# Side-chain swaps in a minibinder against a bacterial short-chain dehydrogenase

Target, a bacterial short-chain dehydrogenase: MKEFKGRVAVVTGAASGIGRGMAATFVAAGMKVVLSDIEAPALEETTGALRAAGADVHAVRTDVSKPDQVDDLAKQTLSKYGAVHVLCNNAGILVGGITGWKSSLADWQ

Starting minibinder: SEYREALEQALRNAASFPDSDEFIAFVVVRDPNDPDRVIIFVLGPDGKIRKVDVPESELGVALERDPEDFPEVTEEDFQ

Structure prediction before any mutation:
Amino acid sequence: MKEFKGRVAVVTGAASGIGRGMAATFVAAGMKVVLSDIEAPALEETTGALRAAGADVHAVRTDVSKPDQVDDLAKQTLSKYGAVHVLCNNAGILVGGITGWKSSLADWQ
Amino acid sequence: SEYREALEQALRNAASFPDSDEFIAFVVVRDPNDPDRVIIFVLGPDGKIRKVDVPESELGVALERDPEDFPEVTEEDFQ
Repeated sequence: MKEFKGRVAVVTGAASGIGRGMAATFVAAGMKVVLSDIEAPALEETTGALRAAGADVHAVRTDVSKPDQVDDLAKQTLSKYGAVHVLCNNAGILVGGITGWKSSLADWQ
Repeated sequence: SEYREALEQALRNAASFPDSDEFIAFVVVRDPNDPDRVIIFVLGPDGKIRKVDVPESELGVALERDPEDFPEVTEEDFQ
């Protein structure tokens, strides 16, 4: 088992669904967590709730289909916490939701 | 192959982050055959991709397991 306490996680799609659950899991394990999502209001609500509960968290609005925004996410994480130990990418989507990933992947290949 | 493109984007996005012997990337998707389950893909420092399918209620426990305990993906996983 990897020791998580005191380490840094980045969770994409963190504002809802599975991603929100993963962020909460990492917080409960004692991690510092950067929450990333394109949906700014939901991201702010989720991050605020975790912070109010005592978590060490930071929010970065990110469109993960845009490589320069993912670079900025990494830069902000390093600026805030000095490291990245876990990256948790979340599709959070039933079978039909893969279409959303494909749309975001247009620049990848 | 159903998740190949999503997994490849997630691995490319991981390249924006510093290389580290202790870096782990997860890609978590819902199981297309069972909405109560999730599939967790794990990229560890050895460059191998591993996979586990668990109930969503067990996701937190699964994330804390040693990734080397998960079986490596096969070509069928990418068809």

The structures and binding effects below, however believable, were computed rather than measured.

## Step 1: A to G at position 25

With A to G at position 25, the binder was predicted to bind worse, and the starting design remained the incumbent. Both residues, in the binder's first strand, only grazed target L87, but the pose shifted and binder F23 lost contact with target H85. Glycine's flexibility may have loosened a strand that paired with the target's backbone.

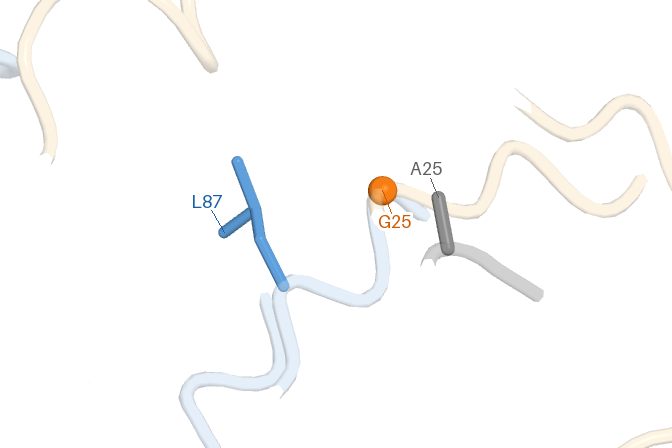
A to G at position 25 beside target L87, with the old side chain gray, the new one orange and target residues blue. In every panel, a dashed line is a polar contact in that particular model; the text follows the consensus of the predictions, so the two can differ.

## Step 2: E to P at position 22

Swapping E to P at position 22 left predicted binding about the same, so the incumbent stayed. This loop residue traded a salt bridge with target R7 for simple contact. In the shifted pose, binder S20 reached target V84 and H85 while binder S16 stopped resting against target V70 and D71, changes that may have balanced out.

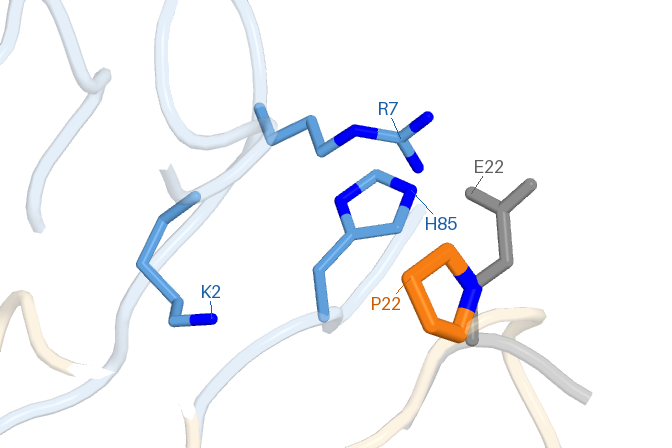
E to P at position 22, with target K2, R7 and H85.

## Step 3: E to M at position 2, S to A at position 16

Together, E to M at position 2 and S to A at position 16 made no real difference to predicted binding and were dropped. In the binder's first helix, position 2 had no lasting target contact either way. A16 still met target V70 but lacked serine's hydrogen bond to target D71. That bond seemed dispensable, though a new one from the backbone of binder F26 to target N89 may have compensated.

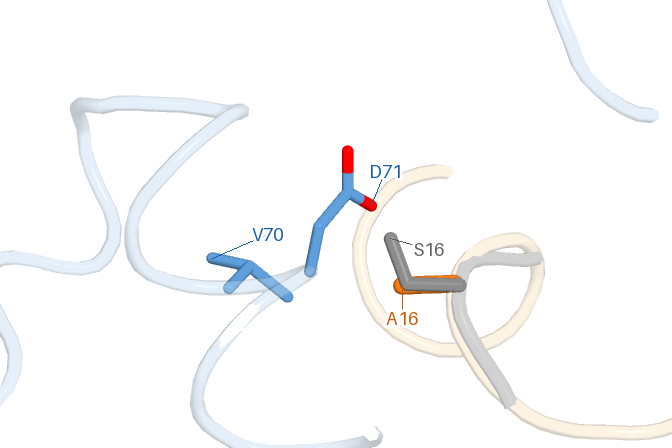
S to A at position 16 near target V70 and D71, with the old binder overlaid on the new pose.

## Step 4: A to G at position 10

The swap of A to G at position 10 was predicted to bind better and gave a new incumbent. Alanine, in the first helix, had pressed against target N89, whereas glycine hardly reached it. The pose shifted, binder N13 and the backbone of binder F26 formed hydrogen bonds to that asparagine, and binder V27 settled against it. Removing a methyl group probably made room for these partners.

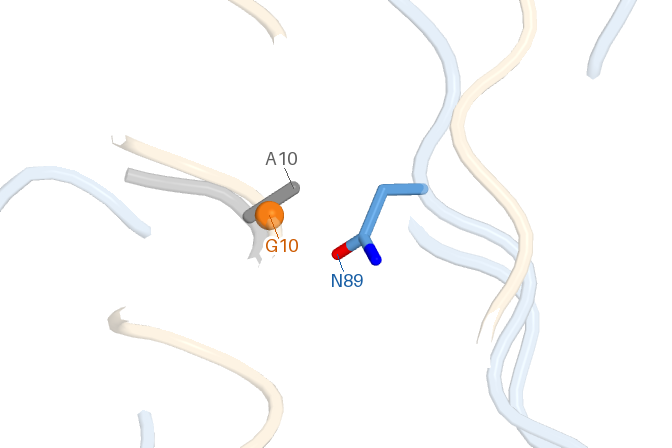
A to G at position 10, beside target N89.

## Step 5: N to I at position 13, A to Q at position 25

A design with N to I at position 13 and A to Q at position 25 was predicted to bind better, and it became the incumbent. On the first helix, N13 had touched target V70 and hydrogen-bonded to target N89; I13 lay against target V64, V70, L87 and N89, a largely nonpolar patch suited to isoleucine. On the strand, Q25 leaned on target L87 more fully than alanine had and made its own hydrogen bond to target N89.

The shifted pose gave up the previous step's F26 and V27 gains but paired the backbones of binder R65 and target M1. Neither swap could be credited alone.

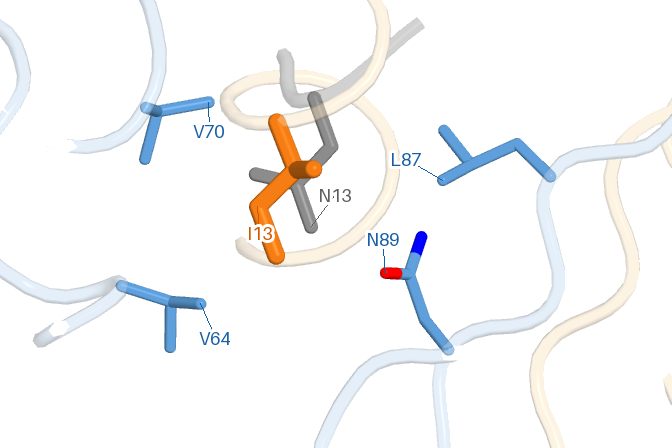
N to I at position 13, among target V64, V70, L87 and N89.

## Step 6: E to A at position 5

Predicted binding held level after E to A at position 5, and the incumbent stood. Glutamate, in the first helix, had brushed target V95 and G96, while alanine rested on target L94. So small a nonpolar contact apparently added little.

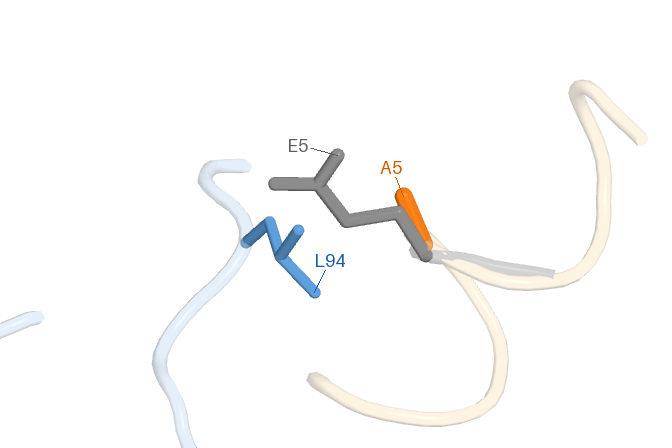
E to A at position 5 near target L94, with the old binder overlaid on the new pose.

## Step 7: Q to E at position 9, F to S at position 23

Combining Q to E at position 9 with F to S at position 23 gave a design predicted to bind far worse, which was discarded. Helix position 9 went from skimming target V64 and A91 to skimming target N89. In the loop, F23 had covered target V84 and L87, but S23 hydrogen-bonded to the backbone of target V95 in an altered pose. Binder E22 lost its salt bridge, and binder I24 its backbone pairing with target L87. Losing the ring was a likely cause, though the new charge may have contributed.

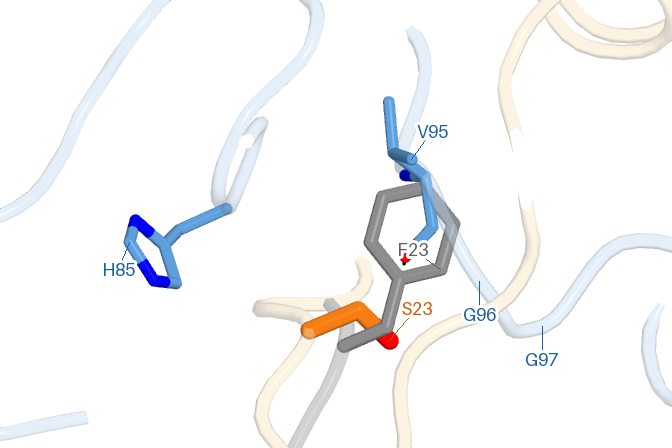
F to S at position 23 with target H85, V95, G96 and G97, the old binder overlaid on the new pose.

## Step 8: E to R at position 5, F to Y at position 23

With E to R at position 5 and F to Y at position 23, the binder was predicted to bind worse and did not displace the incumbent. R5 reached from the helix to target I93, while Y23 left the nonpolar target V84 and L87 for H85. The backbone link between binder R65 and target M1 also disappeared. This step could not apportion the loss between the swaps.

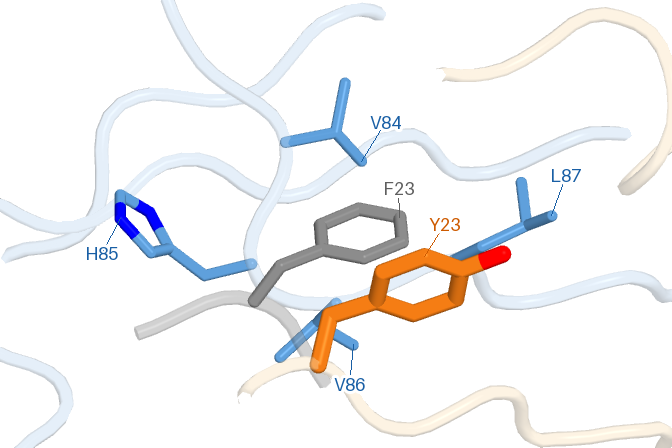
F to Y at position 23, alongside target V84, H85, V86 and L87.

## Step 9: A to S at position 14, Q to L at position 79

The pair A to S at position 14 and Q to L at position 79 was predicted to bind far worse and was set aside. Helix position 14 only grazed target L87 before and after, and the binder's terminal residue had no stable contact in either form. The pose moved and binder R65 let go of target M1, but the contacts did not explain so large a drop.

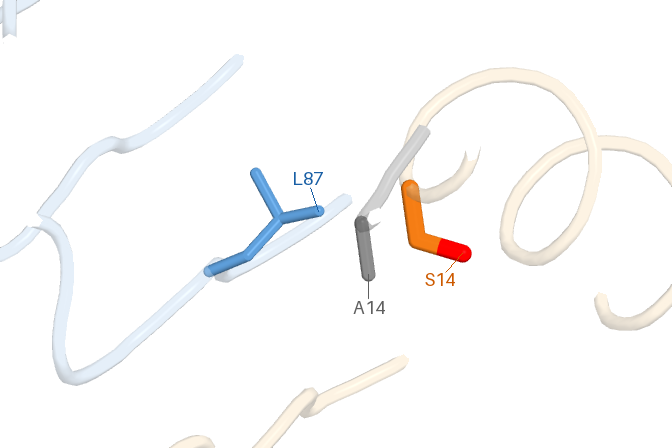
A to S at position 14, near target L87.

## Step 10: V to I at position 29, R to K at position 65

Little changed in predicted binding with V to I at position 29 and R to K at position 65, so neither was kept. The longer I29, on the first strand, firmed up a glancing contact with target I93. Loop residue K65 lacked arginine's backbone pairing with target M1 and just brushed target K2. The effects may have been small or offsetting.

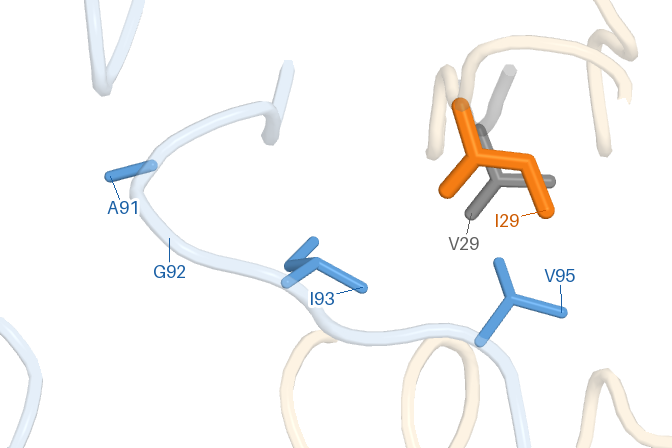
V to I at position 29, with target A91, G92, I93 and V95.

## Step 11: F to Y at position 23

On its own, F to Y at position 23 was predicted to bind worse, leaving the incumbent in place. Tyrosine kept target L87 but lost V84, and the pose shifted, bringing binder L43 against target W108. The added hydroxyl probably suited this nonpolar spot poorly, which would also fit step 8.

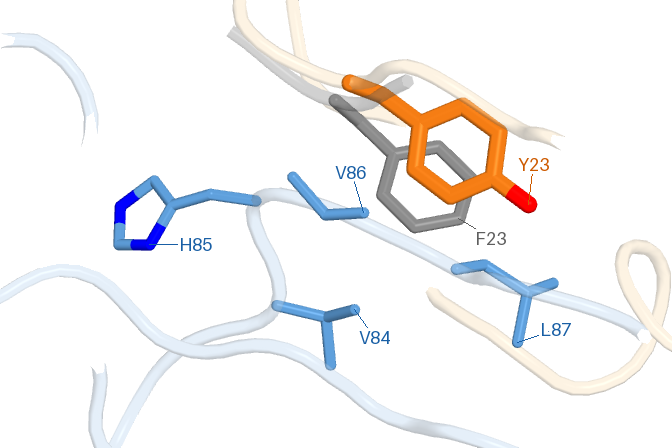
F to Y at position 23, shown with target V84, H85, V86 and L87.

## Step 12: F to L at position 17

After F to L at position 17, the binder was predicted to bind far worse, and phenylalanine was retained. Its ring had reached from the loop into a hydrophobic pocket of target V10, L73, A74, V84 and L87; leucine met only V84. As the pose moved, binder I13 and S16 lost contacts too. Leucine was presumably too small to fill the pocket and steady the neighboring helix.

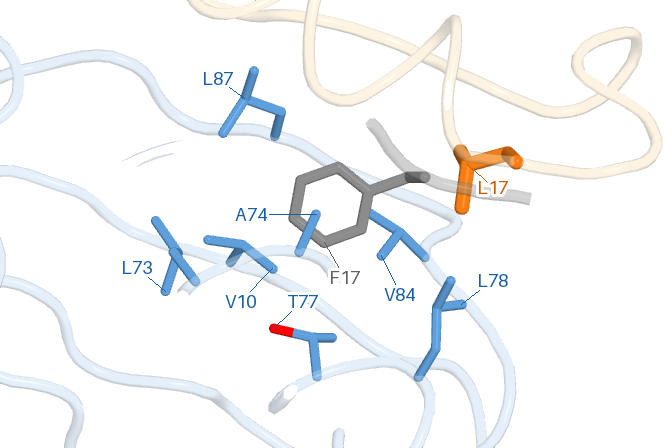
F to L at position 17, amid target V10, L73, A74, T77, L78, V84 and L87.

## Step 13: Y to Q at position 3, E to L at position 64

Introducing Y to Q at position 3 and E to L at position 64 produced a new incumbent, predicted to bind better. Position 3, in the first helix, made no persistent target contact either way. On the second helix, E64 had met only target F4, whereas L64 nestled among target F4, T25, F26 and A29. Binder E56 gained target I18, and binder R65 released target M1. Replacing a charge with leucine on this mostly nonpolar surface plausibly helped, although that swap was never tested alone.

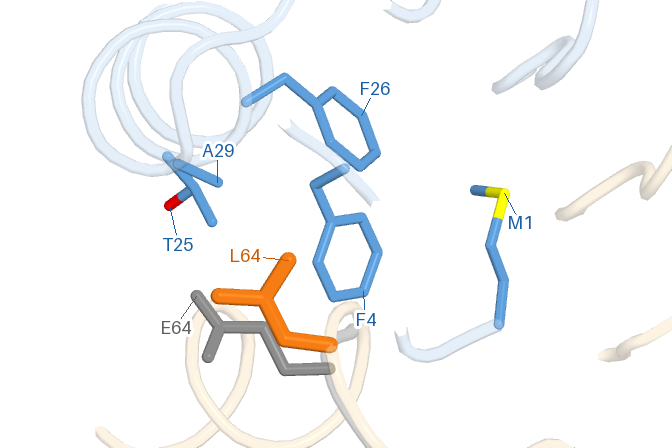
E to L at position 64, with target M1, F4, T25, F26 and A29.

## Step 14: S to R at position 16, D to T at position 19

The swaps S to R at position 16 and D to T at position 19 left predicted binding essentially unchanged and were not adopted. R16 turned serine's hydrogen bond with target D71 into a salt bridge, and loop position 19 still had no regular partner. Binder I13 lost target V70 and L87, and binder L11 lost target W108, perhaps cancelling any benefit from the charge pair.

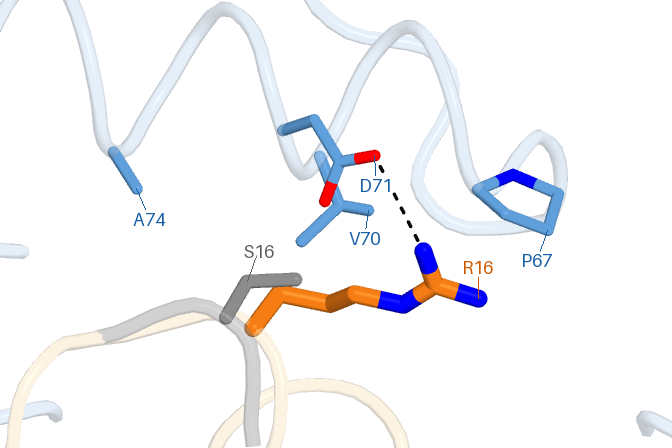
S to R at position 16, near target P67, V70, D71 and A74.

## Step 15: Q to L at position 25

With Q to L at position 25, the design was predicted to bind about as well as the incumbent, which stayed. Leucine preserved the strand's contact with target L87 but could not hydrogen-bond to target N89. Binder Q9 took up such a bond, suggesting that this polar role could pass between residues.

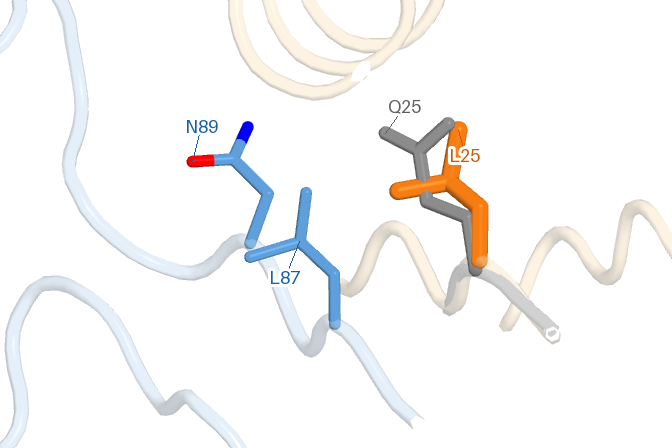
Q to L at position 25, beside target L87 and N89.

## Step 16: E to A at position 5, D to T at position 19

No clear change in predicted binding followed E to A at position 5 and D to T at position 19, and the incumbent remained. Neither original residue had a consistent target partner, and of the replacements only A5 even grazed one, target G96. Elsewhere, binder Q9 gained target L94 and binder L11 lost target W108. Both swapped positions appeared peripheral.

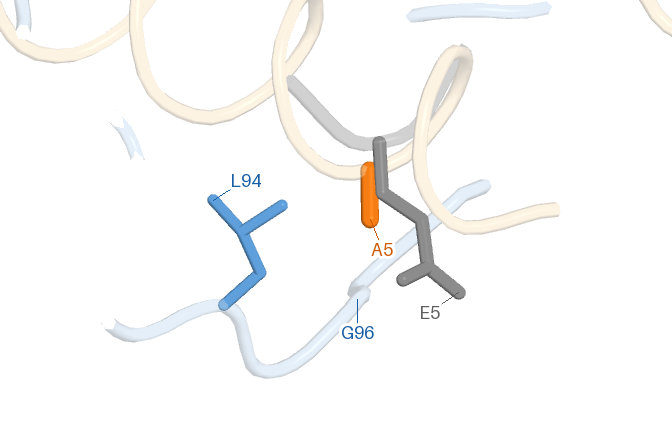
E to A at position 5, near target L94 and G96.

## The resulting design

The best design came from step 13 and carried Q3, G10, I13, Q25 and L64. It was predicted to bind far better than the starting binder, with a confidently modelled interface.

Final sequence: SEQREALEQGLRIAASFPDSDEFIQFVVVRDPNDPDRVIIFVLGPDGKIRKVDVPESELGVALLRDPEDFPEVTEEDFQ

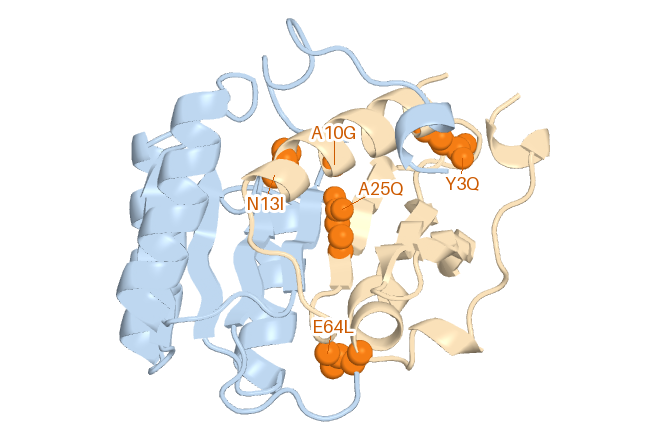
The whole final complex, with the target pale blue, the binder pale orange and side chains that differ from the start as orange spheres.

## What this target wants

The predictions favored a binder strand whose I24, F26 and V28 paired backbones with target H85, L87 and N89, flanked by well-fitted nonpolar side chains. They favored phenylalanine at binder position 17, in the pocket around target V10, L73 and A74, and at position 23, over target V84 and L87. The improved designs also placed isoleucine at 13 against target V64 and V70, and leucine at 64 against target F4 and F26, though each arrived with another swap.

Near target N89, the models preferred glycine to alanine at binder position 10 and accepted glutamine or leucine at 25. Binder positions 5 and 19 seemed tolerant, and neither salt bridge examined, to target R7 or D71, offered a clear predicted advantage.

The predictions argued against shrinking F17, adding a hydroxyl to F23 or putting glycine at strand position 25. They also strongly disfavored E9 with S23, and S14 with L79, as pairs.